# A nanobody against an ArsR/SmtB family regulator

An aspartate near the end of a helix is the landmark of this site, with the starting nanobody's CDR2 loop gathered around it. It belongs to a metalloregulator ArsR/SmtB family transcription factor from Flavobacteriales. All structures and binding outcomes here are computed, and none is measured.

Target sequence: MVKSCIRVYANQAQIDDCKQSIEDVSASVTRISKALNLAGNEVRLKILFLLDKESQMCPCDLSDVLGMTVPAISQHLKKLKEAGIVKYEKIGQTVFYSLAESNSHILNPIFNLLASEKQLAI

Starting nanobody: QVQLQESGGGLVQPGGSLRLSCAASGRISSNYYLGWFRQAPGKGREFVASIKLSRDYTDYTDSVKGRFTISRDNAKNTMYLQMNNLKPEDTATYYCARVKGFFRRYDEDFYDHWGQGTQVTVSS

Co-folded model of the target and the binder:
Amino acid sequence: MVKSCIRVYANQAQIDDCKQSIEDVSASVTRISKALNLAGNEVRLKILFLLDKESQMCPCDLSDVLGMTVPAISQHLKKLKEAGIVKYEKIGQTVFYSLAESNSHILNPIFNLLASEKQLAI
Amino acid sequence: QVQLQESGGGLVQPGGSLRLSCAASGRISSNYYLGWFRQAPGKGREFVASIKLSRDYTDYTDSVKGRFTISRDNAKNTMYLQMNNLKPEDTATYYCARVKGFFRRYDEDFYDHWGQGTQVTVSS
């Protein structure tokens, strides 16, 4: 037997208002949830921080900075690219990754927080 | 087409202050850095400071840390370099420029749209 939720009163107008509010933000919640899930991985968050700070980097530079193999870095970049958070371009023979500005702005509050951490270390 | 114009240079006594301005005549993407370089007579251009247009990432050459402060006003499309406690070795022509590939921000070869420069002279 599953116990039901016990409450004093149901305010149907408040419940209906909350339901409408969820529907109004549903698409935004989906996009934000996907970006946060990807950024919740420590390696991917470091990659995103570096791309925000350095504007663009190649996988070799990311590999050297993060102490990881190029294939491991490339796998993370692929996930970020498939979600539209990063983009790349080929300049000469080198592939450079950067933030896809239109889709990465959701993470701006996180980037702002990370940028301010240097000032707190003093 | 972006053009950068420096201003605010002058003659100042040691220990004095100046504020340099770098005004842009066109839109610059927020992914760029703007940077200050300086060139004393008979020497190459030396990196001084840089700032990212989208976020408070700044960097300074060691000899100016604690004395110089770079800032930006995106509404006025202008970058500033506040120079305090000036020393004779700060005497130079100061140039502003921009760079996209920030990983190379100390390397003048990656900067473009250089301004004409503004003279700073520190002497008693």
């Amino acid at each position: 037997m599953v116990k039901s939720c016990i409450r004093v009163y149901a305010n149907q107008a408040q419940i209906d208002d909350c339901k409408q509010s969820i529907e109004d933000v549903s698409a935004s919640v989906t996009r934000i949830s996907k970006a946060l899930n990807l950024a919740g991985n420590e390696v991917r968050l470091k990659i995103l921080f570096l791309l925000d700070k350095e504007s663009q980097m190649c996988p070799c530079d990311l590999s050297d900075v993060l102490g990881m193999t190029v294939p491991a870095i490339s796998q993370h970049l692929k996930k970020l690219k498939e979600a539209g958070i990063v983009k790349y371009e080929k300049i000469g023979q080198t592939v450079f990754y950067s933030l896809a500005e239109s889709n990465s702005h959701i993470l701006n509050p996180i980037f702002n927080l990370l940028a301010s951490e240097k000032q707190l270390a003093i | 087409q972006v053009q950068l114009q420096e201003s605010g240079g002058g003659l100042v006594q040691p220990g004095g202050s100046l504020r340099l301005s770098c005004a842009a005549s066109g839109r610059i993407s927020s992914n760029y850095y703007l940077g200050w370089f300086r060139q004393a007579p008979g020497k190459g251009r030396e990196f001084v400071a840089s700032i990212k247009l989208s976020r408070d990432y700044t960097d300074y050459t060691d000899s100016v840390k604690g004395r110089f402060t770079i800032s930006r006003d995106n509404a006025k499309n202008t970058m500033y370099l506040q120079m305090n406690n000036l020393k004779p070795e700060d005497t130079a022509t100061y140039y502003c420029a921009r760079v996209k590939g920030f990983f190379r921000r100390y390397d003048e070869d990656f900067y473009d749209h250089w301004g004409q420069g503004t003279q700073v002279t520190v002497s008693s």

Numbering runs sequentially along each chain, without an antibody scheme. The aspartate is target Asp52, met by binder Lys52, Arg55 and Tyr57. Beside it, CDR1 hydrogen-bonds to target Lys53 and Ser55, while CDR3 lies over target Glu54, Met57 and Asp61. Every replacement is made in the binder and judged against the baseline, the best design so far.

## CDR2 and CDR3 around the helix end

What happens when R55H, K100T, G101D and F102D are combined? Binder Arg55 forms a salt bridge with target Asp52, hydrogen-bonds to Asn108 and Asn112, and rests against Phe111 and Ala115. Binder Phe102 pairs backbones with target Glu54, while Lys100 and Gly101 only graze the target.

The predicted effect is negative, and the binder cannot be placed reliably. Histidine is shorter than arginine and mostly uncharged, and the new aspartates may repel target Glu54, but no single cause can be separated out.

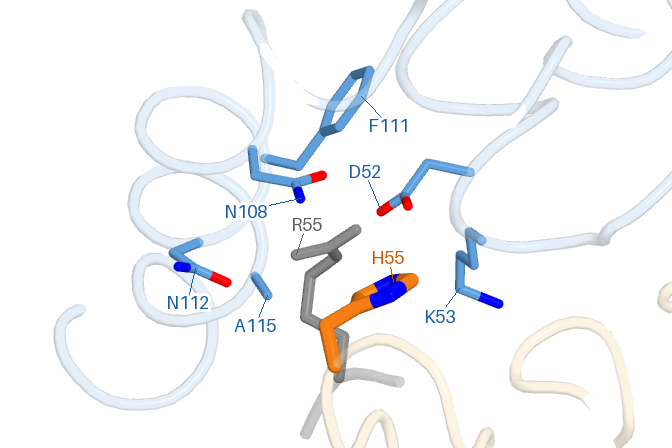
R55H is laid onto the earlier pose near target Asp52, Asn108 and Asn112, with the old side chain gray, the new one orange and target residues blue. The close-ups each come from a single predicted structure, whose polar contacts are dashed; the description keeps to bonds found in a majority of the models.

How does K100L with R105D fare? Binder Lys100 brushes target Ser55, and binder Arg105 forms a salt bridge with target Glu54, close to the like-charged Lys53.

This pair has a negative predicted effect and leaves the pose uncertain. Removing two positive charges and adding an acid plausibly suits the neighborhood of target Glu54 poorly.

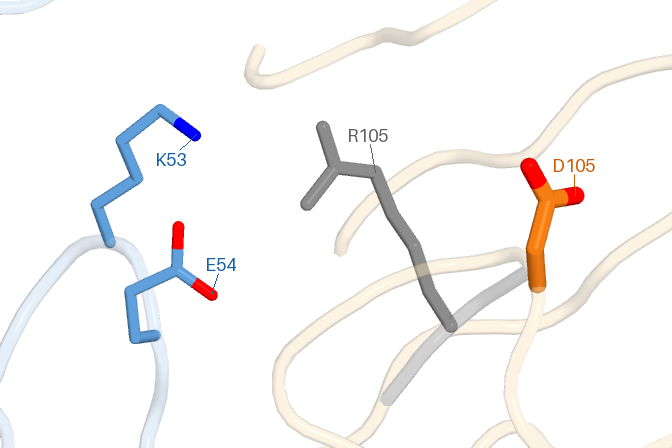
R105D is laid onto the earlier pose beside target Lys53 and Glu54.

What about K100R with R104Y? Binder Lys100 has only its faint contact with target Ser55, and binder Arg104 has no lasting partner.

The predicted effect is strongly positive, and this design becomes the baseline. Binder Tyr104 settles against target Met57, Asp61 and Phe96, hydrogen-bonding to Asp61 and the Cys58 backbone. Binder Arg100 reaches target Ile91, and binder Phe110 meets target Phe96, although binder Lys52 and Tyr57 each give up a hydrogen bond. A ring with a polar tip seems well matched to this partly greasy, partly polar patch, but the two replacements share the credit.

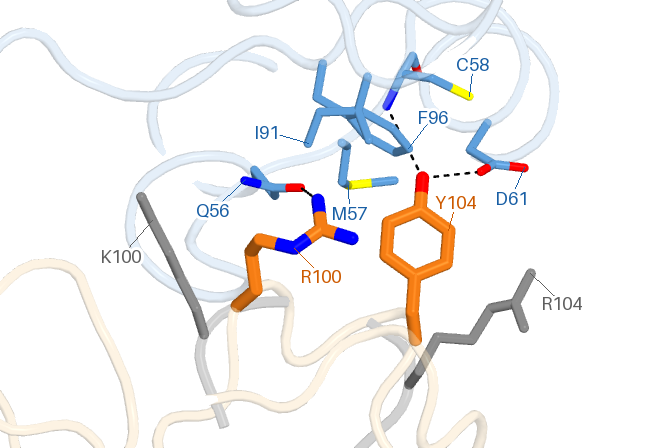
R104Y and K100R are shown with target Met57, Cys58, Asp61, Ile91 and Phe96.

What follows from Y32W, K52R, R55S and F103E together? Binder Tyr32 skims target Ser55, binder Lys52 and Arg55 hold target Asp52, and binder Phe103 covers target Glu54, Met57, Asp61 and Val65.

A large negative effect is predicted, with no dependable pose. Serine cannot reproduce the arginine's salt bridge, and Glu103 would bring an acid between target Glu54 and Asp61. Either could contribute, as could the bulkier residues at binder positions 32 and 52.

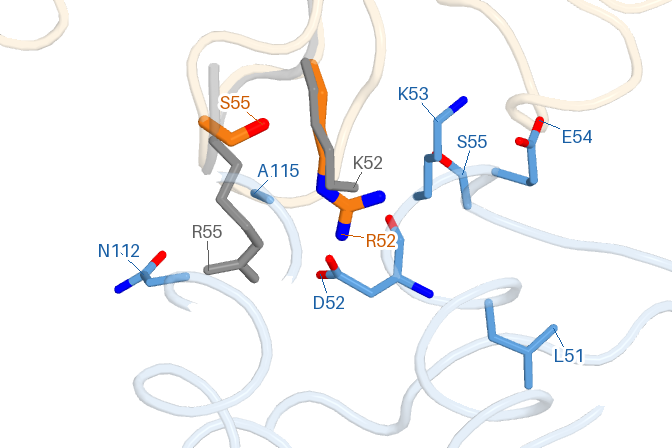
R55S and K52R are laid onto the earlier pose near target Asp52, Ser55 and Asn112.

How do S30N and Y104F compare with the baseline? Binder Ser30 hardly reaches target Glu101, while binder Tyr104 hydrogen-bonds to target Cys58 and Asp61.

The predicted effect is strongly negative, and no convincing complex emerges. Phenylalanine keeps the ring but lacks the hydroxyl, so lost hydrogen bonding is a reasonable suspect, though S30N may also matter.

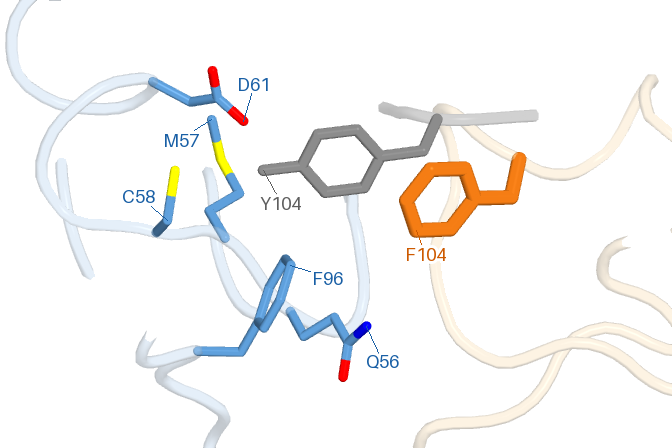
Y104F is shown with target Met57, Cys58, Asp61 and Phe96.

## CDR3 along the loop and strands

What does F102R do? Binder Phe102 leans on target Glu54, and their backbones share a hydrogen bond.

Here the predicted effect is positive, and Arg102 joins the baseline. It keeps the backbone bond, lies against target Lys53 and Glu54, and adds a salt bridge to Glu54. That attraction apparently outweighs the nearby positive charge of Lys53.

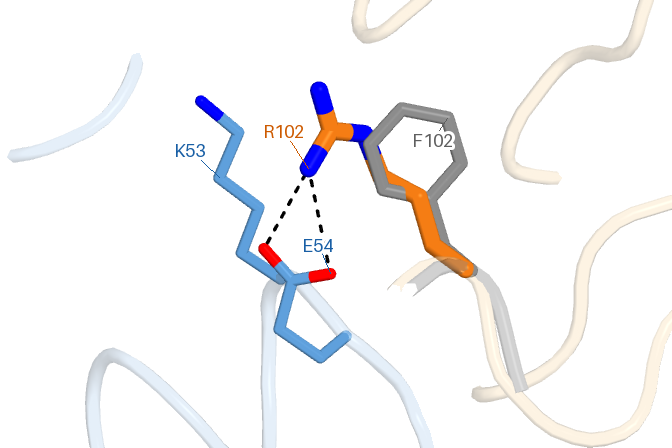
F102R is shown beside target Lys53 and Glu54.

What comes of Y111W? Binder Tyr111, in CDR3, makes no consistent contact with the target.

The predicted effect is neutral, so the baseline stands. Tryptophan finds no partner either, which probably explains why the larger ring matters little.

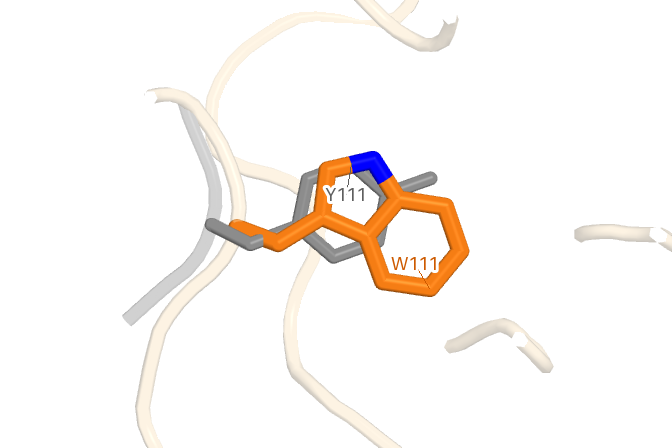
Y111W is shown with no target residue close enough to draw.

And F103L? Binder Phe103 lies against target Glu54, Met57 and Asp61, with a backbone hydrogen bond to Glu54.

The prediction is essentially unchanged, and phenylalanine stays for now. Leu103 keeps the backbone bond and the contact with target Asp61, while binder Tyr104 loses touch with target Met57 and Cys58. A smaller hydrophobic side chain appears sufficient here.

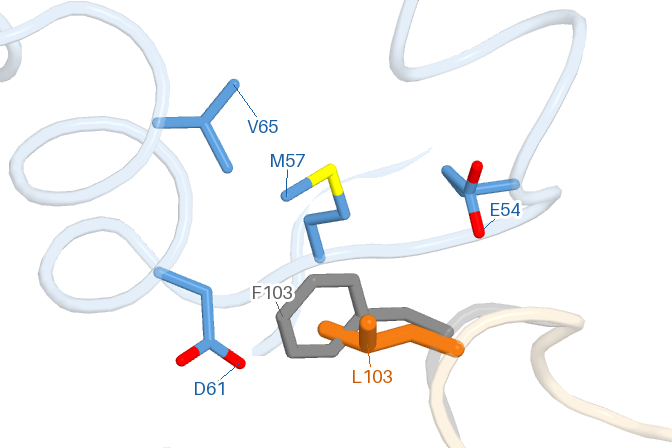
F103L is shown with target Glu54, Met57, Asp61 and Val65.

What is the effect of S29T with F110L? Binder Ser29 grazes target Glu101, and binder Phe110 rests on target Phe96.

It is predicted to be strongly negative. Yet Thr29 and Leu110 keep the same partners, and binder Arg100 gains a salt bridge to target Glu89. The contacts do not explain this result, although leucine may fit Phe96 less well than a ring does.

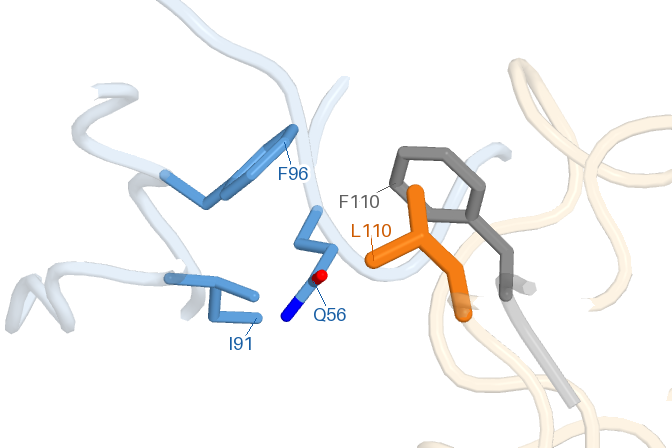
F110L is shown with target Gln56, Ile91 and Phe96.

## CDR1 and the neighboring loops

What happens with N31S, Y32Q, Y57L and R100N? Binder Asn31 makes a backbone hydrogen bond to target Ser55, which binder Tyr32 skims. Binder Tyr57 rests against target Lys53 and Ala115, and binder Arg100 lightly touches target Glu54, Ser55, Gln56 and Ile91.

The predicted effect is negative and large, with the binder's position unresolved. All three loops receive smaller side chains, which may loosen the fit in several places at once.

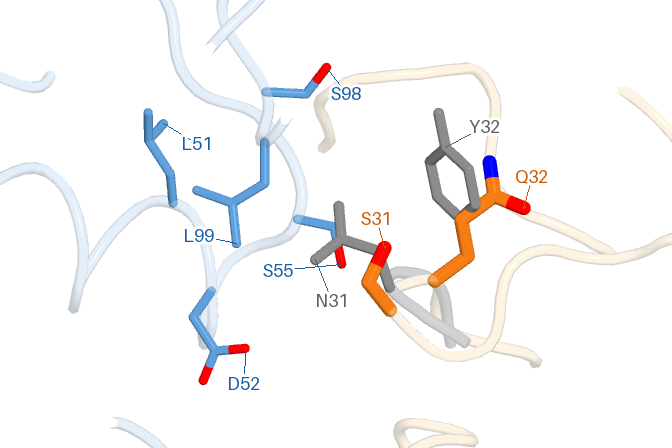
N31S and Y32Q are laid onto the earlier pose near target Asp52, Ser55 and Leu99.

What does V99L change? Binder Val99, at the base of CDR3, has no stable contact with the target.

Its predicted effect is negligible, and it is not kept. Leu99 also stays clear, presumably making this a mild swap. Elsewhere, binder Lys52 regains a hydrogen bond to target Ser55, and binder Phe103 eases off target Glu54.

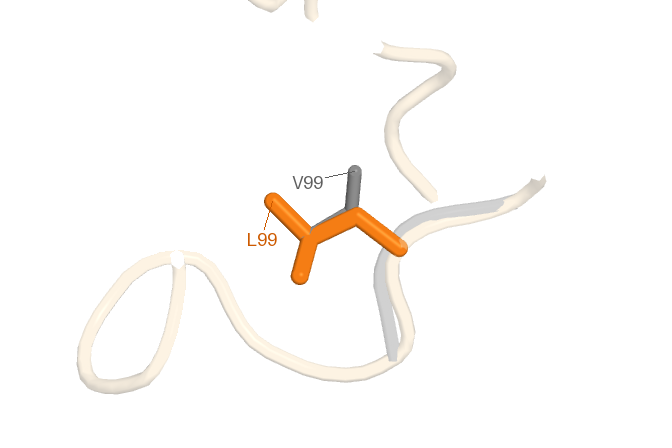
V99L is shown with no target residue in drawing range.

How about S30A? Binder Ser30 sits just within reach of target Glu101.

The predicted effect is neutral, and serine remains. Ala30 has no regular partner, while binder Arg100 picks up a hydrogen bond to target Gln56. The serine hydroxyl seems dispensable, which makes Y104F the likelier problem in the earlier pair, although asparagine at position 30 could behave differently.

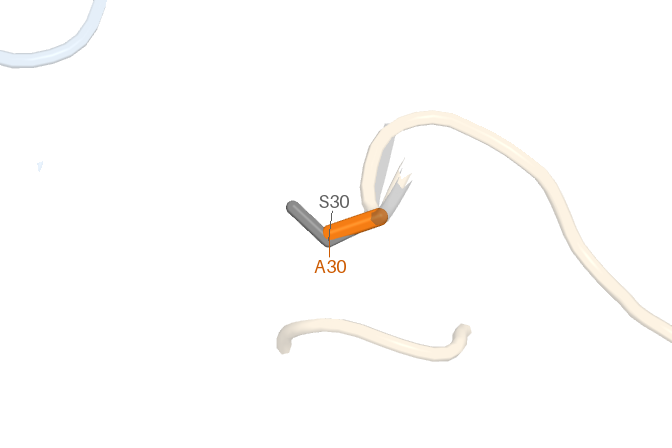
S30A is shown without target residues, none being near enough.

What does N31T do on its own? Binder Asn31 has its backbone hydrogen bond to target Ser55.

A strongly negative effect is predicted, and the pose becomes unreliable. Threonine branches close to the backbone and lacks asparagine's amide, so it may disturb the loop's shape or its fit. The earlier design carrying serine here is consistent with a need for the amide.

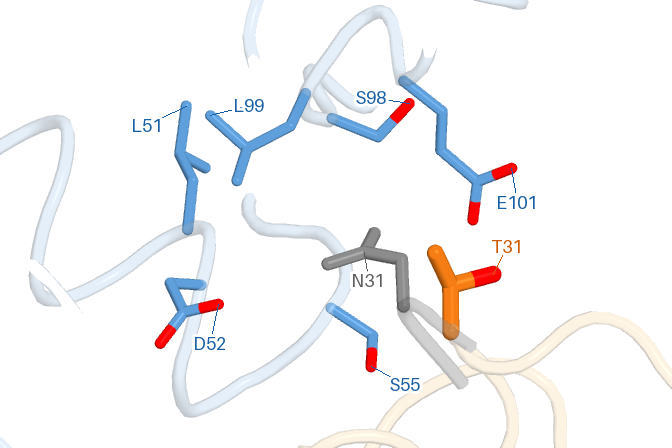
N31T is shown near target Leu51, Asp52, Ser55 and Leu99.

What results from Y32D, Y57N, R102D and Y104I? Binder Tyr32 brushes target Ser55, and binder Tyr57 contacts target Lys53 and Ala115. Binder Arg102 bridges to target Glu54, and binder Tyr104 fills the patch by target Asp61 and Phe96.

The predicted effect is heavily negative, without a trustworthy pose. Three rings disappear, and Asp102 would turn attraction to target Glu54 into repulsion. The blame cannot be divided among them.

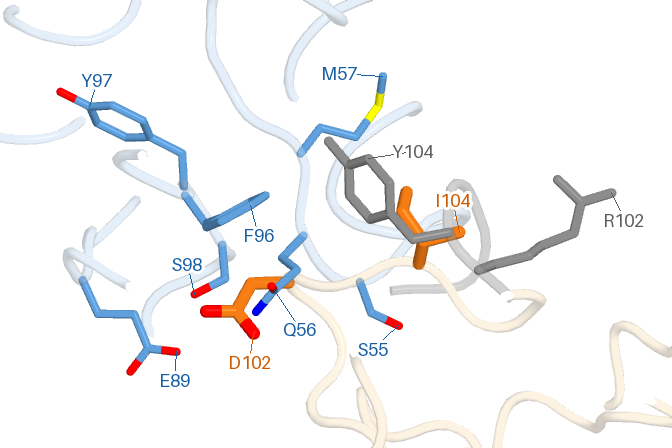
Y104I and R102D are laid onto the earlier pose near target Gln56, Met57 and Phe96.

## The rim of the site

How do S29D, G101A, F103L and Y111W behave together? Binder Ser29 grazes target Glu101, and binder Gly101 skims target Glu54, Ser55 and Gln56. Binder Phe103 covers target Glu54, Met57 and Asp61, while binder Tyr111 has no steady partner.

The predicted effect is positive, and all four enter the baseline. Asp29 sits near the like-charged target Glu101, Ala101 touches only lightly, Leu103 contacts target Asp61, and Trp111 remains free. Binder Asn31 and Tyr32 now rest against target Leu99 and Gln56 respectively, while binder Tyr104 sheds some contacts. F103L and Y111W were each neutral alone, so the gain may come from the other two or from the combination. Alanine might stiffen CDR3, but the contacts offer no clear explanation.

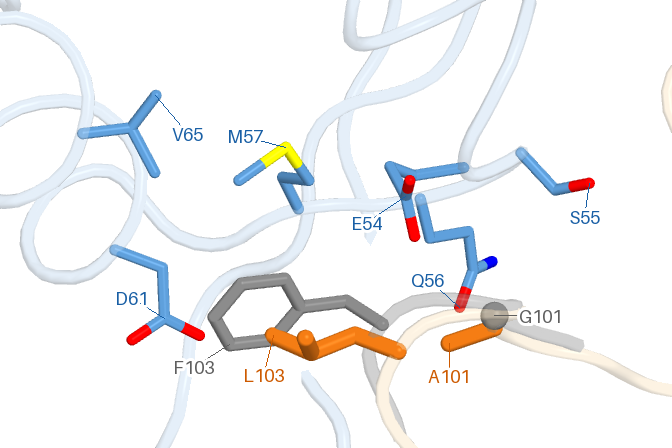
F103L and G101A are shown with target Glu54, Gln56, Met57 and Asp61.

What does Y32D do alone? Binder Tyr32 now lies against target Ser55 and Gln56 and hydrogen-bonds to Gln56.

Negative is the predicted effect here, so tyrosine stays. Asp32 scarcely reaches target Ser55, and binder Phe110 loses contact with target Phe96. Tyrosine's shape and hydroxyl probably suit this polar loop, which also fits the earlier designs carrying tryptophan or glutamine.

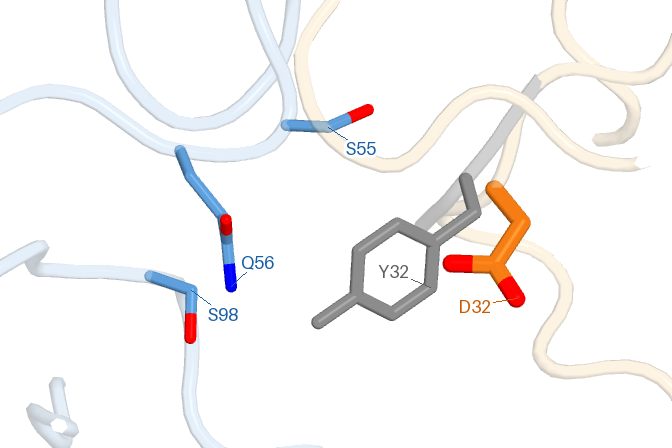
Y32D is shown with target Ser55, Gln56 and Ser98.

And what of S54R? Binder Ser54 makes glancing contact with target Asp52 and Asn112.

The predicted effect is neutral, and the baseline holds. Arg54 forms a salt bridge with target Asp52 and leans on target Asn108. Because binder Arg55 already pairs with that aspartate, another positive charge may add little.

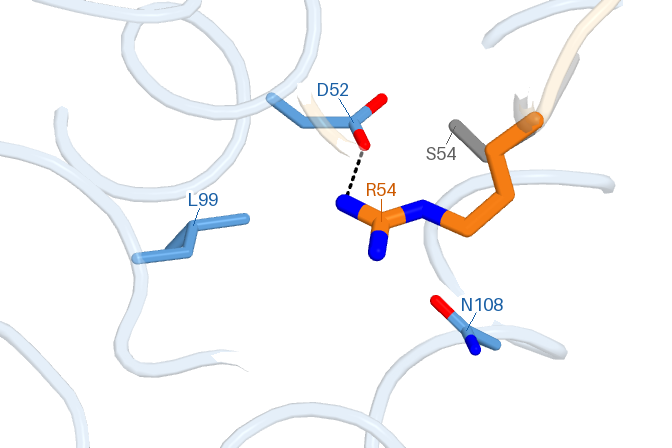
S54R is shown with target Asp52, Leu99 and Asn108.

## What this target wants

The best design overall carries S29D, K100R, G101A, F102R, F103L, R104Y and Y111W. Its predicted improvement over the start is large, and its modelled interface is moderately confident.

Final nanobody: QVQLQESGGGLVQPGGSLRLSCAASGRIDSNYYLGWFRQAPGKGREFVASIKLSRDYTDYTDSVKGRFTISRDNAKNTMYLQMNNLKPEDTATYYCARVRARLYRYDEDFWDHWGQGTQVTVSS

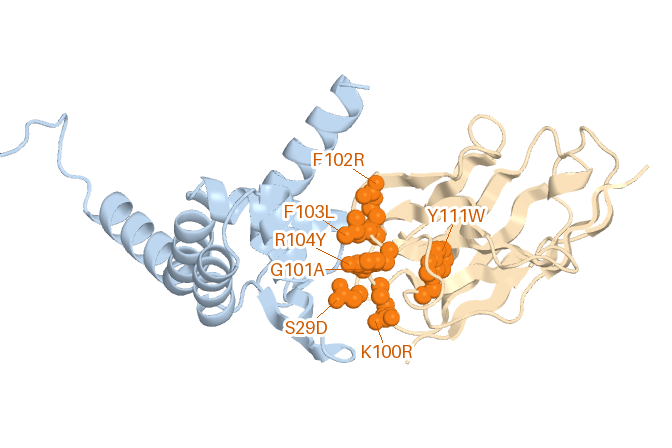
The final complex shows the target in pale blue and the binder in pale orange, with side chains that differ from the start as orange spheres.

The predictions favor positive side chains facing the target's acids: binder Arg102 at Glu54, and binder Arg55, supported by Lys52, at Asp52. They also favor binder Asn31 and Tyr32 along the target's Ser55–Gln56 loop, and a hydroxyl-bearing ring at binder position 104, between target Asp61 and Phe96. Binder position 103 takes either leucine or phenylalanine. Binder Tyr57, Arg100 and Phe110 look worth keeping, although the evidence for them, as for positions 52, 55 and 104, comes from combined replacements.

Conservative changes at binder positions 30, 99 and 111 can be tolerated, and an extra salt bridge from position 54 brings no predicted gain. The predictions weigh against threonine at binder position 31, aspartate at 32, and combinations that put acids near target Glu54 or strip the tyrosines from the interface.